# Reshaping an antibody interface with 5-hydroxyisourate hydrolase

Our target is 5-hydroxyisourate hydrolase from Alphaproteobacteria: MGKLTTHVLDVAKGLPAAGLRLELFSLSEDNKTFITNQTTNKDGRCEQPLAQGDQFPKGIYQIEFNVGDYFKSGSAKLPGFLGIVPVQFFVENVEENYHVPLIVSPYSYSTYRGS

Our starting binder is an antibody Fv: VH: QVQLPESGPRLVKPSETLSLTCSVSGESISSSGYLWTWIRQHPGKGLEWIGNIDHKGTTYYSPSLKTRLTISIDTSKNQFYLRLNSATAADTAVYYCARLVNEKVQKRGRYKGTDVWGQGTTVTVSS VL: DIVMTQSPLSLPVTPGEPASISCRSSQSPLQSNGNSFSDWYLQKPGQSPQLLIYLTWHRASGVPDRFSGSGSGTYFTLKISRVEAEDVGVYYCMQSSPSSYTFGQGTKVEIK

Predicted complex (target, then binder):
């Protein structure tokens, strides 16, 4: 059974991004349906897959990474450059694993389909 | 502002039907994206979900109450209702109606919890 | 049948100090994908409940930022960074599923 996972790297620190909040949605037509939210652990990963098995059908998904909150220091009053980073992708083969990591710094990000 | 006053008899005899009305003001009960909800609180105890109903009349009932429970909606009166048959002393509680922002198909929203509550009405089941 | 277990059930606090309430779902971590979140409600003395937190960490409108939520798997936490006198009351966690809703037993927060 296929799983959806992620991993977040903070390239400004050269370390996994721990404590980064993210949400998963499914998208259809004009609708955006919440699936789950999680917070990355010390390894920059989620303790559970974001979706798996019968709860991970074929379709369009979007992970929203709360990058702005992650980089905000406790004393910061103004929003940073990046806020919510959306990553949209299509899942065609439900038996495959999908790994959708994020590499992030305060002013840039990149993503790809890993394995 | 949206308000949800509860009304109905405060005293119900055992074996009779407990009936309550929630009158919604400040918005239309016909709006999609909400579940109109009944919750109760027994004396000195916590909250218990009873059930809810959407604008189309689709109901969801607590398993422990479903055999005695009917929730209905009248969009022309902007009201929804609770009927609990065969009342017993165990049904004595404060009854709340509430608005739940649901997670079913929404155009631009998502689940936001039970964001509006009525003031509550005490119903006593006693001889 | 989901059971939400709160701890502690009684929490005496001093104004200005932090407070923390936990809630554990009886649902298995492997089976919780659709229910990996908790809401939090506060019932102040003599009042109806009010929503504080939905979907584990989103604050409801008008809720002060001293309230925060977190969670992982089946374990959820509500934190108050600096308790104020107006924060007294009973706090409830709640887990939703497509067809049912389950509240925790409540945690009574009071000034000691």
């Amino acid at each position: 059974m296929g799983k959806l996972t992620t991993h977040v790297l903070d390239v400004a620190k050269g370390l996994p991004a721990a404590g980064l909040r993210l949400e998963l949605f499914s998208l259809s037509e004009d609708n955006k349906t919440f699936i789950t939210n999680q917070t990355t652990n010390k390894d920059g990963r989620c303790e559970q897959p974001l979706a798996q098995g019968d709860q991970f059908p074929k379709g369009i998904y979007q992970i929203e990474f709360n990058v702005g909150d992650y980089f905000k220091s406790g004393s910061a009053k103004l929003p940073g450059f990046l806020g919510i980073v959306p990553v949209q992708f299509f899942v065609e083969n439900v038996e495959e694993n999908y790994h959708v990591p994020l590499i992030v710094s305060p002013y840039s990000y990149s993503t790809y389909r890993g394995s | 502002q949206v308000q949800l006053p509860e009304s109905g008899p405060r005293l119900v005899k055992p074996s009779e039907t407990l009936s309550l009305t929630c009158s919604v003001s400040g918005e239309s009960i016909s709006s999609s994206g909400y579940l109109w909800t009944w919750i109760r609180q027994h004396p000195g105890k916590g909250l218990e979900w009873i059930g809810n109903i959407d604008h189309k009349g689709t109901t969801y009932y607590s398993p422990s109450l479903k055999t005695r429970l009917t929730i209905s909606i009248d969009t022309s009166k902007n009201q929804f209702y609770l009927r609990l048959n065969s009342a017993t002393a165990a049904d004595t509680a404060v009854y709340y109606c509430a608005r739940l922002v649901n997670e079913k198909v929404q155009k631009r929203g998502r689940y936001k919890g039970t964001d509006v509550w009525g003031q509550g009405t005490t119903v006593t089941v006693s001889s | 049948d989901i059971v939400m277990t709160q701890s502690p059930l009684s929490l005496p606090v001093t104004p200005g100090e932090p407070a923390s309430i936990s809630c554990r779902s009886s649902q298995s971590p492997l089976q919780s994908n659709g229910n990996s979140f908790s809401d939090w409600y506060l019932q102040k003395p003599g009042q109806s409940p009010q929503l504080l937190i939905y979907l584990t960490w989103h604050r409801a409108s008008g809720v002060p930022d001293r309230f925060s939520g977190s969670g992982s798997g089946t374990y959820f936490t509500l934190k108050i960074s600096r308790v104020e006198a107006e924060d007294v009351g009973v706090y409830y966690c709640m887990q939703s599923s497509p067809s049912s809703y389950t509240f925790g037993q409540g945690t009574k927060v009071e000034i000691k």

The site is built around two target strands, R21 to L27 and N31 to T39, with the loop between them and nearby Q55. At the outset, heavy-chain R110 forms a salt bridge with target E23, and the light chain supplies most other contacts. We number each chain sequentially, without an antibody numbering scheme. Every structure and binding outcome we discuss is computed, not measured.

## Trial 1: light-chain P29L + F37Y

We begin in CDR-L1, where light-chain P29 just grazes target Q48 and light-chain F37 rests against target F34. With P29L + F37Y, the interface is predicted to bind worse. The variant has no reliable pose, so we cannot read its contacts or blame either mutation. We keep the starting design.

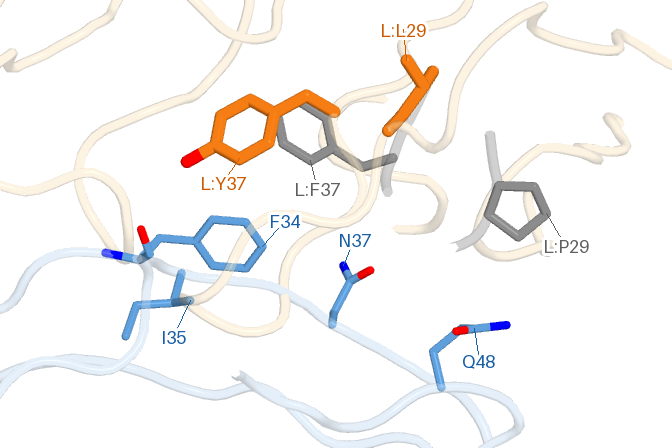
Light-chain P29L + F37Y overlaid on the earlier pose, with old side chains gray, new ones orange, and target F34, I35, N37 and Q48 blue. Throughout, dashed lines are the polar contacts of just the one model drawn; a bond that most other predictions lack is treated as absent in the text.

## Trial 2: heavy-chain G113E

Heavy-chain G113, in CDR-H3, has no consistent contact with the target. Swap in glutamate and we get a stronger predicted binder.

The glutamate makes no lasting contact either, but the pose moves. Heavy-chain K104 and Q106 gain backbone-to-backbone hydrogen bonds with target F34 and K32, respectively. Heavy-chain K104 also settles against target F34, while heavy-chain R110 leaves target F25. Replacing a flexible glycine may favor a loop shape that pairs with the target strand. We carry G113E forward.

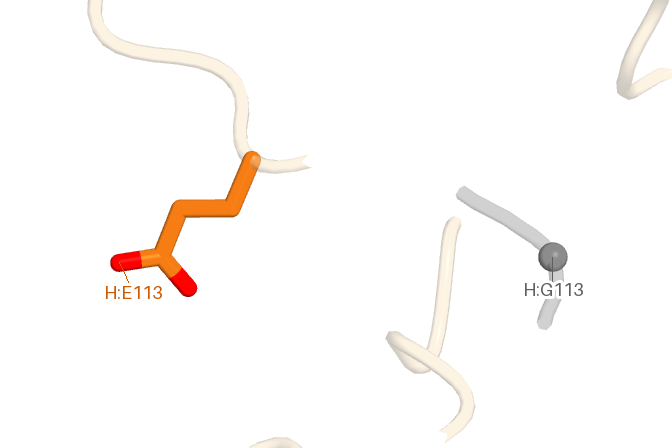
Heavy-chain G113E with the two binders superimposed and no target residue near enough to draw.

## Trial 3: heavy-chain Q106Y + light-chain W57Q

Heavy-chain Q106 holds that backbone bond to target K32, and light-chain W57, in CDR-L2, lies across target R21, N37 and Q38. What this pair does, basically, is sharply reduce predicted binding.

No trustworthy pose emerges. Losing tryptophan's broad surface is a plausible cost, but the tyrosine could also be responsible. We keep neither.

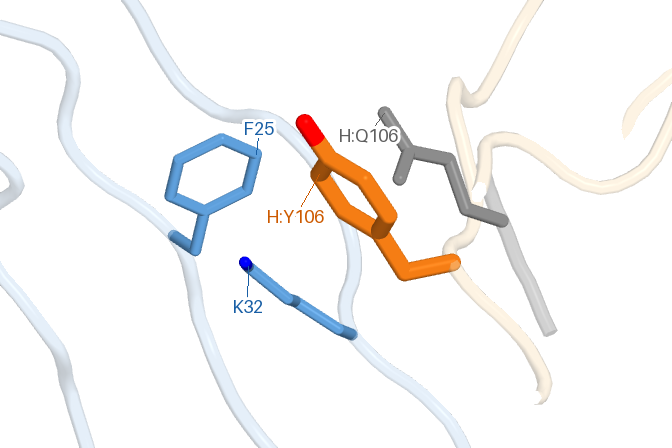
Heavy-chain Q106Y beside target F25 and K32.

## Trial 4: heavy-chain E103Y + K104F

Heavy-chain E103 only brushes target F34, while heavy-chain K104 both leans on it and bonds to its backbone. Putting E103Y + K104F in the binder strengthens predicted binding.

The new residues make the same contacts as the old ones. Perhaps aromatic rings are better company for a phenylalanine than charged side chains, although we cannot divide the credit. Both join the best design so far.

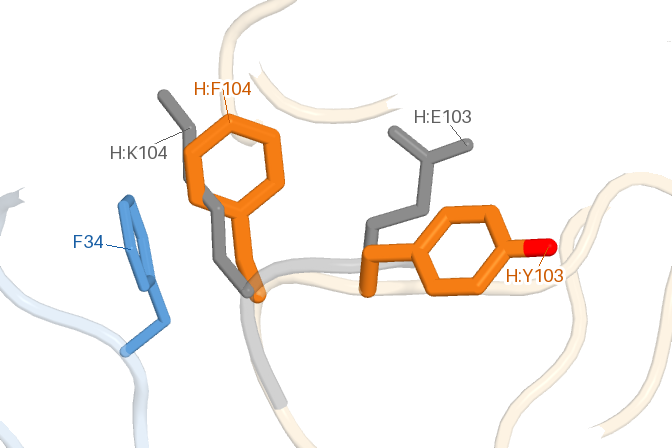
Heavy-chain E103Y + K104F beside target F34.

## Trial 5: light-chain T56N

Light-chain T56, in CDR-L2, has no stable partner on the target. On this prediction, T56N would make binding stronger.

The asparagine forms a hydrogen bond with target N37, though light-chain H58 loses its close packing with target E23. An amide can both donate and accept hydrogen bonds, and it probably reaches a partner that threonine could not. We keep it.

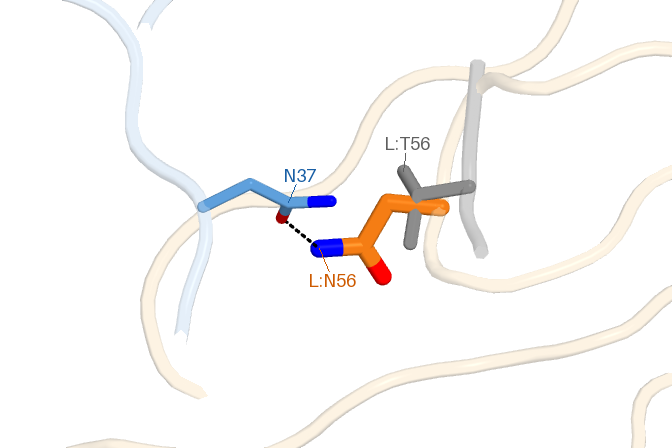
Light-chain T56N beside target N37.

## Trial 6: light-chain F37K

In the best design so far, light-chain F37 sits against target F34 and T36. For the F37K variant, the modelled interface binds worse.

Lysine still touches target F34, and it reaches target N37, bonding to its backbone. Meanwhile, the bond from light-chain N56 to that same residue disappears. A charged group here may disturb the neighboring polar contact, so we leave this mutation behind.

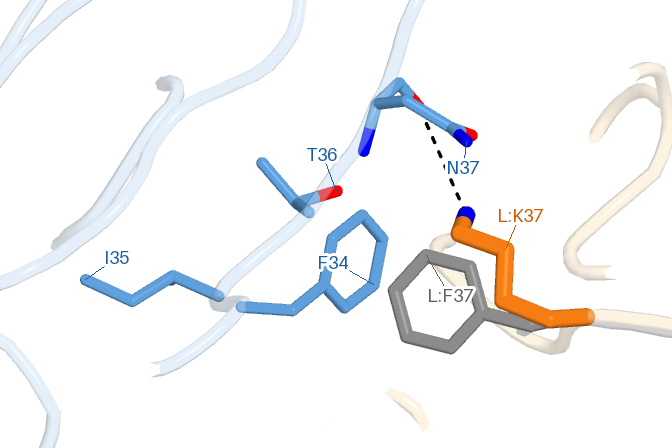
Light-chain F37K with target F34, I35, T36 and N37.

## Trial 7: light-chain F37Y

Now we take that same light-chain phenylalanine, against target F34 and T36, and add just a hydroxyl. Swap in F37Y and the binder ends up much weaker in the prediction.

Tyrosine stays against target F34 and hydrogen-bonds to target T36. Light-chain W57 and H58 gain packing with target E23, but the tryptophan loses target Q38, and light-chain N56 again loses its bond to target N37. Notice that both polar replacements gain one hydrogen bond while costing another, which suggests they unsettle CDR-L2. The phenylalanine stays for the next trial.

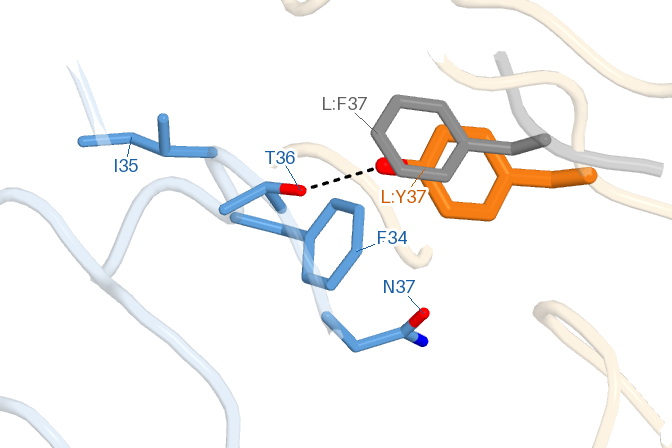
Light-chain F37Y with target F34, I35, T36 and N37.

## Trial 8: heavy-chain F104L + light-chain N35Q + N56L

Heavy-chain F104 meets target F34 through both packing and a backbone bond. Light-chain N35 and N56 hydrogen-bond to target T36 and N37, respectively. What these three mutations do is reduce expected binding.

Heavy-chain L104 keeps the backbone bond but not the packing, and both light-chain replacements lose their hydrogen bonds. Light-chain F37 also leaves target T36, and light-chain L55 loses its backbone bond to target N37. Light-chain H58 regains packing with target E23, evidently too little to compensate. Any of these losses could matter, and we discard the set.

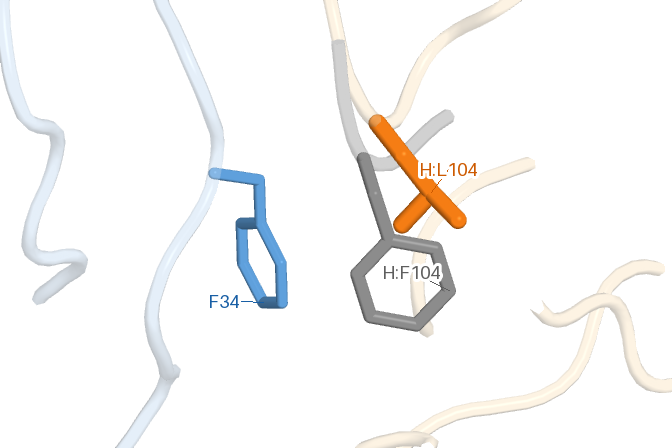
Heavy-chain F104L beside target F34.

## Trial 9: light-chain F37L + N56L

Light-chain F37 covers target F34 and T36, and light-chain N56 bonds to target N37. Making both leucine greatly weakens computed binding.

Light-chain L37 retains only target F34, and light-chain L56 scarcely reaches target N37, though heavy-chain R108 gains contact with target L27. Leucine's side chain cannot hydrogen-bond, which offers a likely explanation, but neither mutation is isolated. Both are dropped.

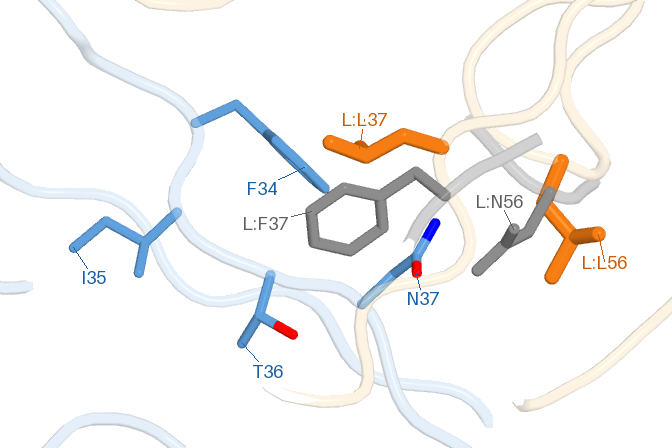
Light-chain F37L + N56L with target F34, I35, T36 and N37.

## Trial 10: heavy-chain Y111Q + light-chain N33H + F37V

Heavy-chain Y111 has no regular target contact, light-chain N33 lies against target Q55, and light-chain F37 still spans target F34 and T36. On this prediction, the three mutations would make binding stronger.

Heavy-chain Q111 remains unengaged, light-chain H33 keeps target Q55, and light-chain V37 touches target F34 alone. These contacts do not explain the gain. We do learn that, in this combination, light-chain position 37 can do without a ring or contact with target T36. All three go forward.

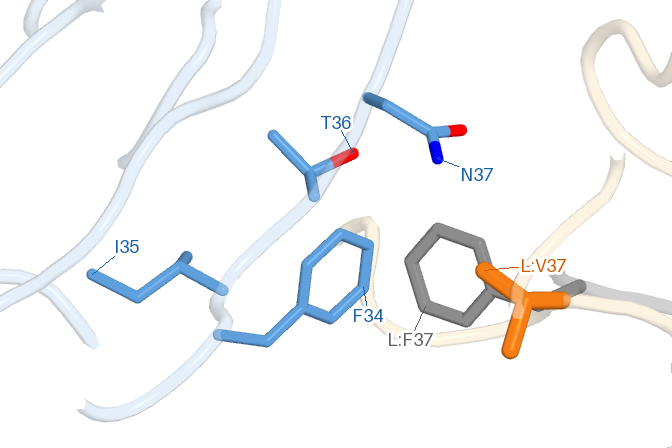
Light-chain F37V with target F34, I35, T36 and N37.

## Trial 11: heavy-chain V105Y + light-chain N35V

Heavy-chain V105 nestles against target N31, while light-chain N35 now only skims target I35. This variant's interface is predicted to bind worse.

The tyrosine makes only glancing contact with target N31 and T33, and the new valine still skims target I35. Heavy-chain R108 picks up target L27, but heavy-chain F104 loses its backbone bond to target F34. The bulky ring may push CDR-H3 off the strand, though we cannot exclude the light-chain mutation. We keep neither.

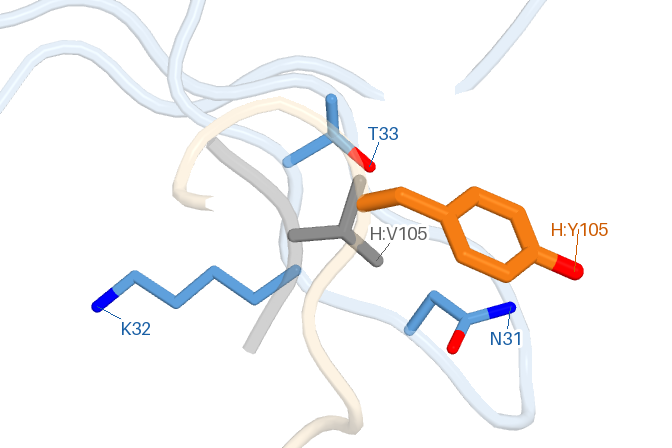
Heavy-chain V105Y with target N31, K32 and T33.

## Trial 12: light-chain H58A

Light-chain H58 both hydrogen-bonds to target E23 and presses against it. Swap in alanine and we have a far weaker predicted binder.

Alanine makes no dependable contact. Because the mutation comes alone, the inference is fairly direct: histidine's reach and its ability to donate a hydrogen bond suit this carboxylate, and a methyl group offers neither. We retain histidine.

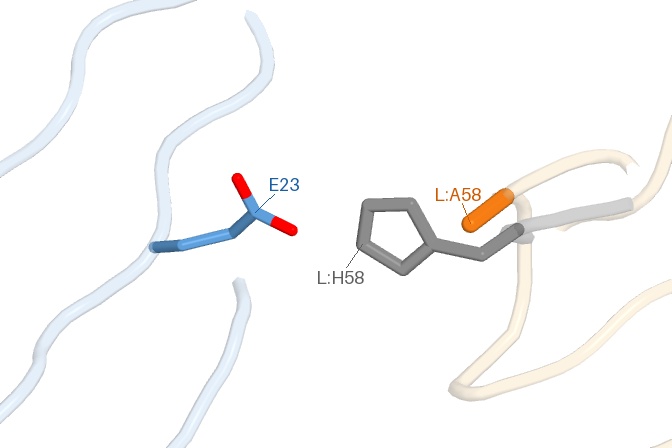
Light-chain H58A beside target E23.

## Trial 13: heavy-chain Q106V + light-chain L55N + N56Q

Heavy-chain Q106 pairs with the backbone of target K32. Light-chain L55 contacts target F34 and makes a backbone bond to target N37, which light-chain N56 also hydrogen-bonds. What this trio does is cut predicted binding steeply.

All those hydrogen bonds survive. The visible loss is packing between light-chain position 55 and target F34, so a polar amide may be a poor substitute for leucine beside that ring. The other mutations could contribute too, and none is kept.

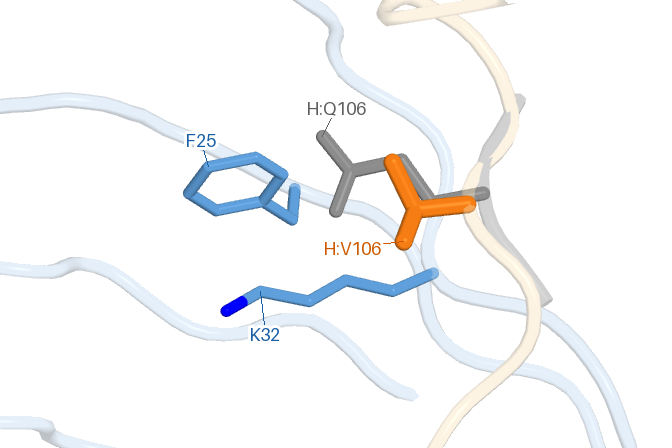
Heavy-chain Q106V beside target F25 and K32.

## Trial 14: light-chain H33T

Light-chain H33 rests against target Q55. Putting H33T in the binder leaves predicted binding about as it is.

The smaller threonine hardly reaches target Q55, suggesting that this contact contributes little. The best design so far stands.

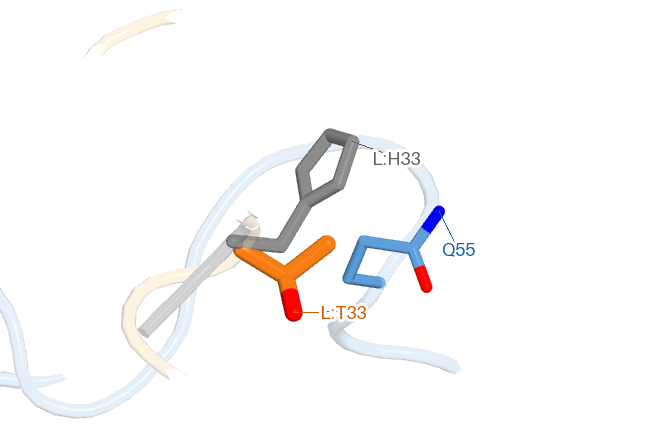
Light-chain H33T beside target Q55.

## The resulting design

The overall best comes from trial 10: VH: QVQLPESGPRLVKPSETLSLTCSVSGESISSSGYLWTWIRQHPGKGLEWIGNIDHKGTTYYSPSLKTRLTISIDTSKNQFYLRLNSATAADTAVYYCARLVNYFVQKRGRQKETDVWGQGTTVTVSS VL: DIVMTQSPLSLPVTPGEPASISCRSSQSPLQSHGNSVSDWYLQKPGQSPQLLIYLNWHRASGVPDRFSGSGSGTYFTLKISRVEAEDVGVYYCMQSSPSSYTFGQGTKVEIK

It carries heavy-chain E103Y + K104F + Y111Q + G113E and light-chain N33H + F37V + T56N. It is predicted to bind far better than the starting design, with a confidently modelled interface.

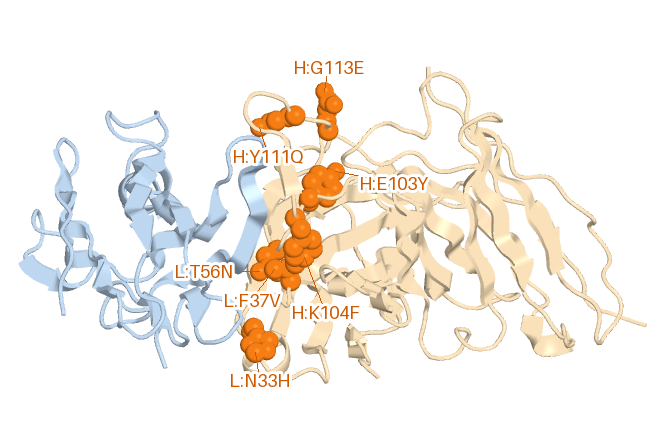
The whole final complex, with the target pale blue, the binder pale orange, and side chains that differ from the start as orange spheres.

## What this target wants

The predictions favor nonpolar side chains around target F34, here heavy-chain F104 and light-chain V37 and L55. They also favor CDR-H3 running along the target strand, with heavy-chain F104 and Q106 bonding backbone to backbone with target F34 and K32. Compact heavy-chain V105 meets target N31, heavy-chain R108 bonds to the backbone of target S28 and D30, and heavy-chain E113 seems to help indirectly.

In CDR-L2, the favored arrangement is light-chain N56 bonding to target N37, broad light-chain W57 covering target R21, N37 and Q38, and light-chain H58 bonding to target E23. Light-chain position 33 looks more forgiving.

The predictions argue against lysine or tyrosine at light-chain 37 and against shortening light-chain H58 to alanine. More tentatively, since these mutations came with others, they disfavor tyrosine at heavy-chain 105, asparagine at light-chain 55, leucine at light-chain 56 and losing light-chain W57. Above all, they favor new hydrogen bonds that leave the neighboring ones intact.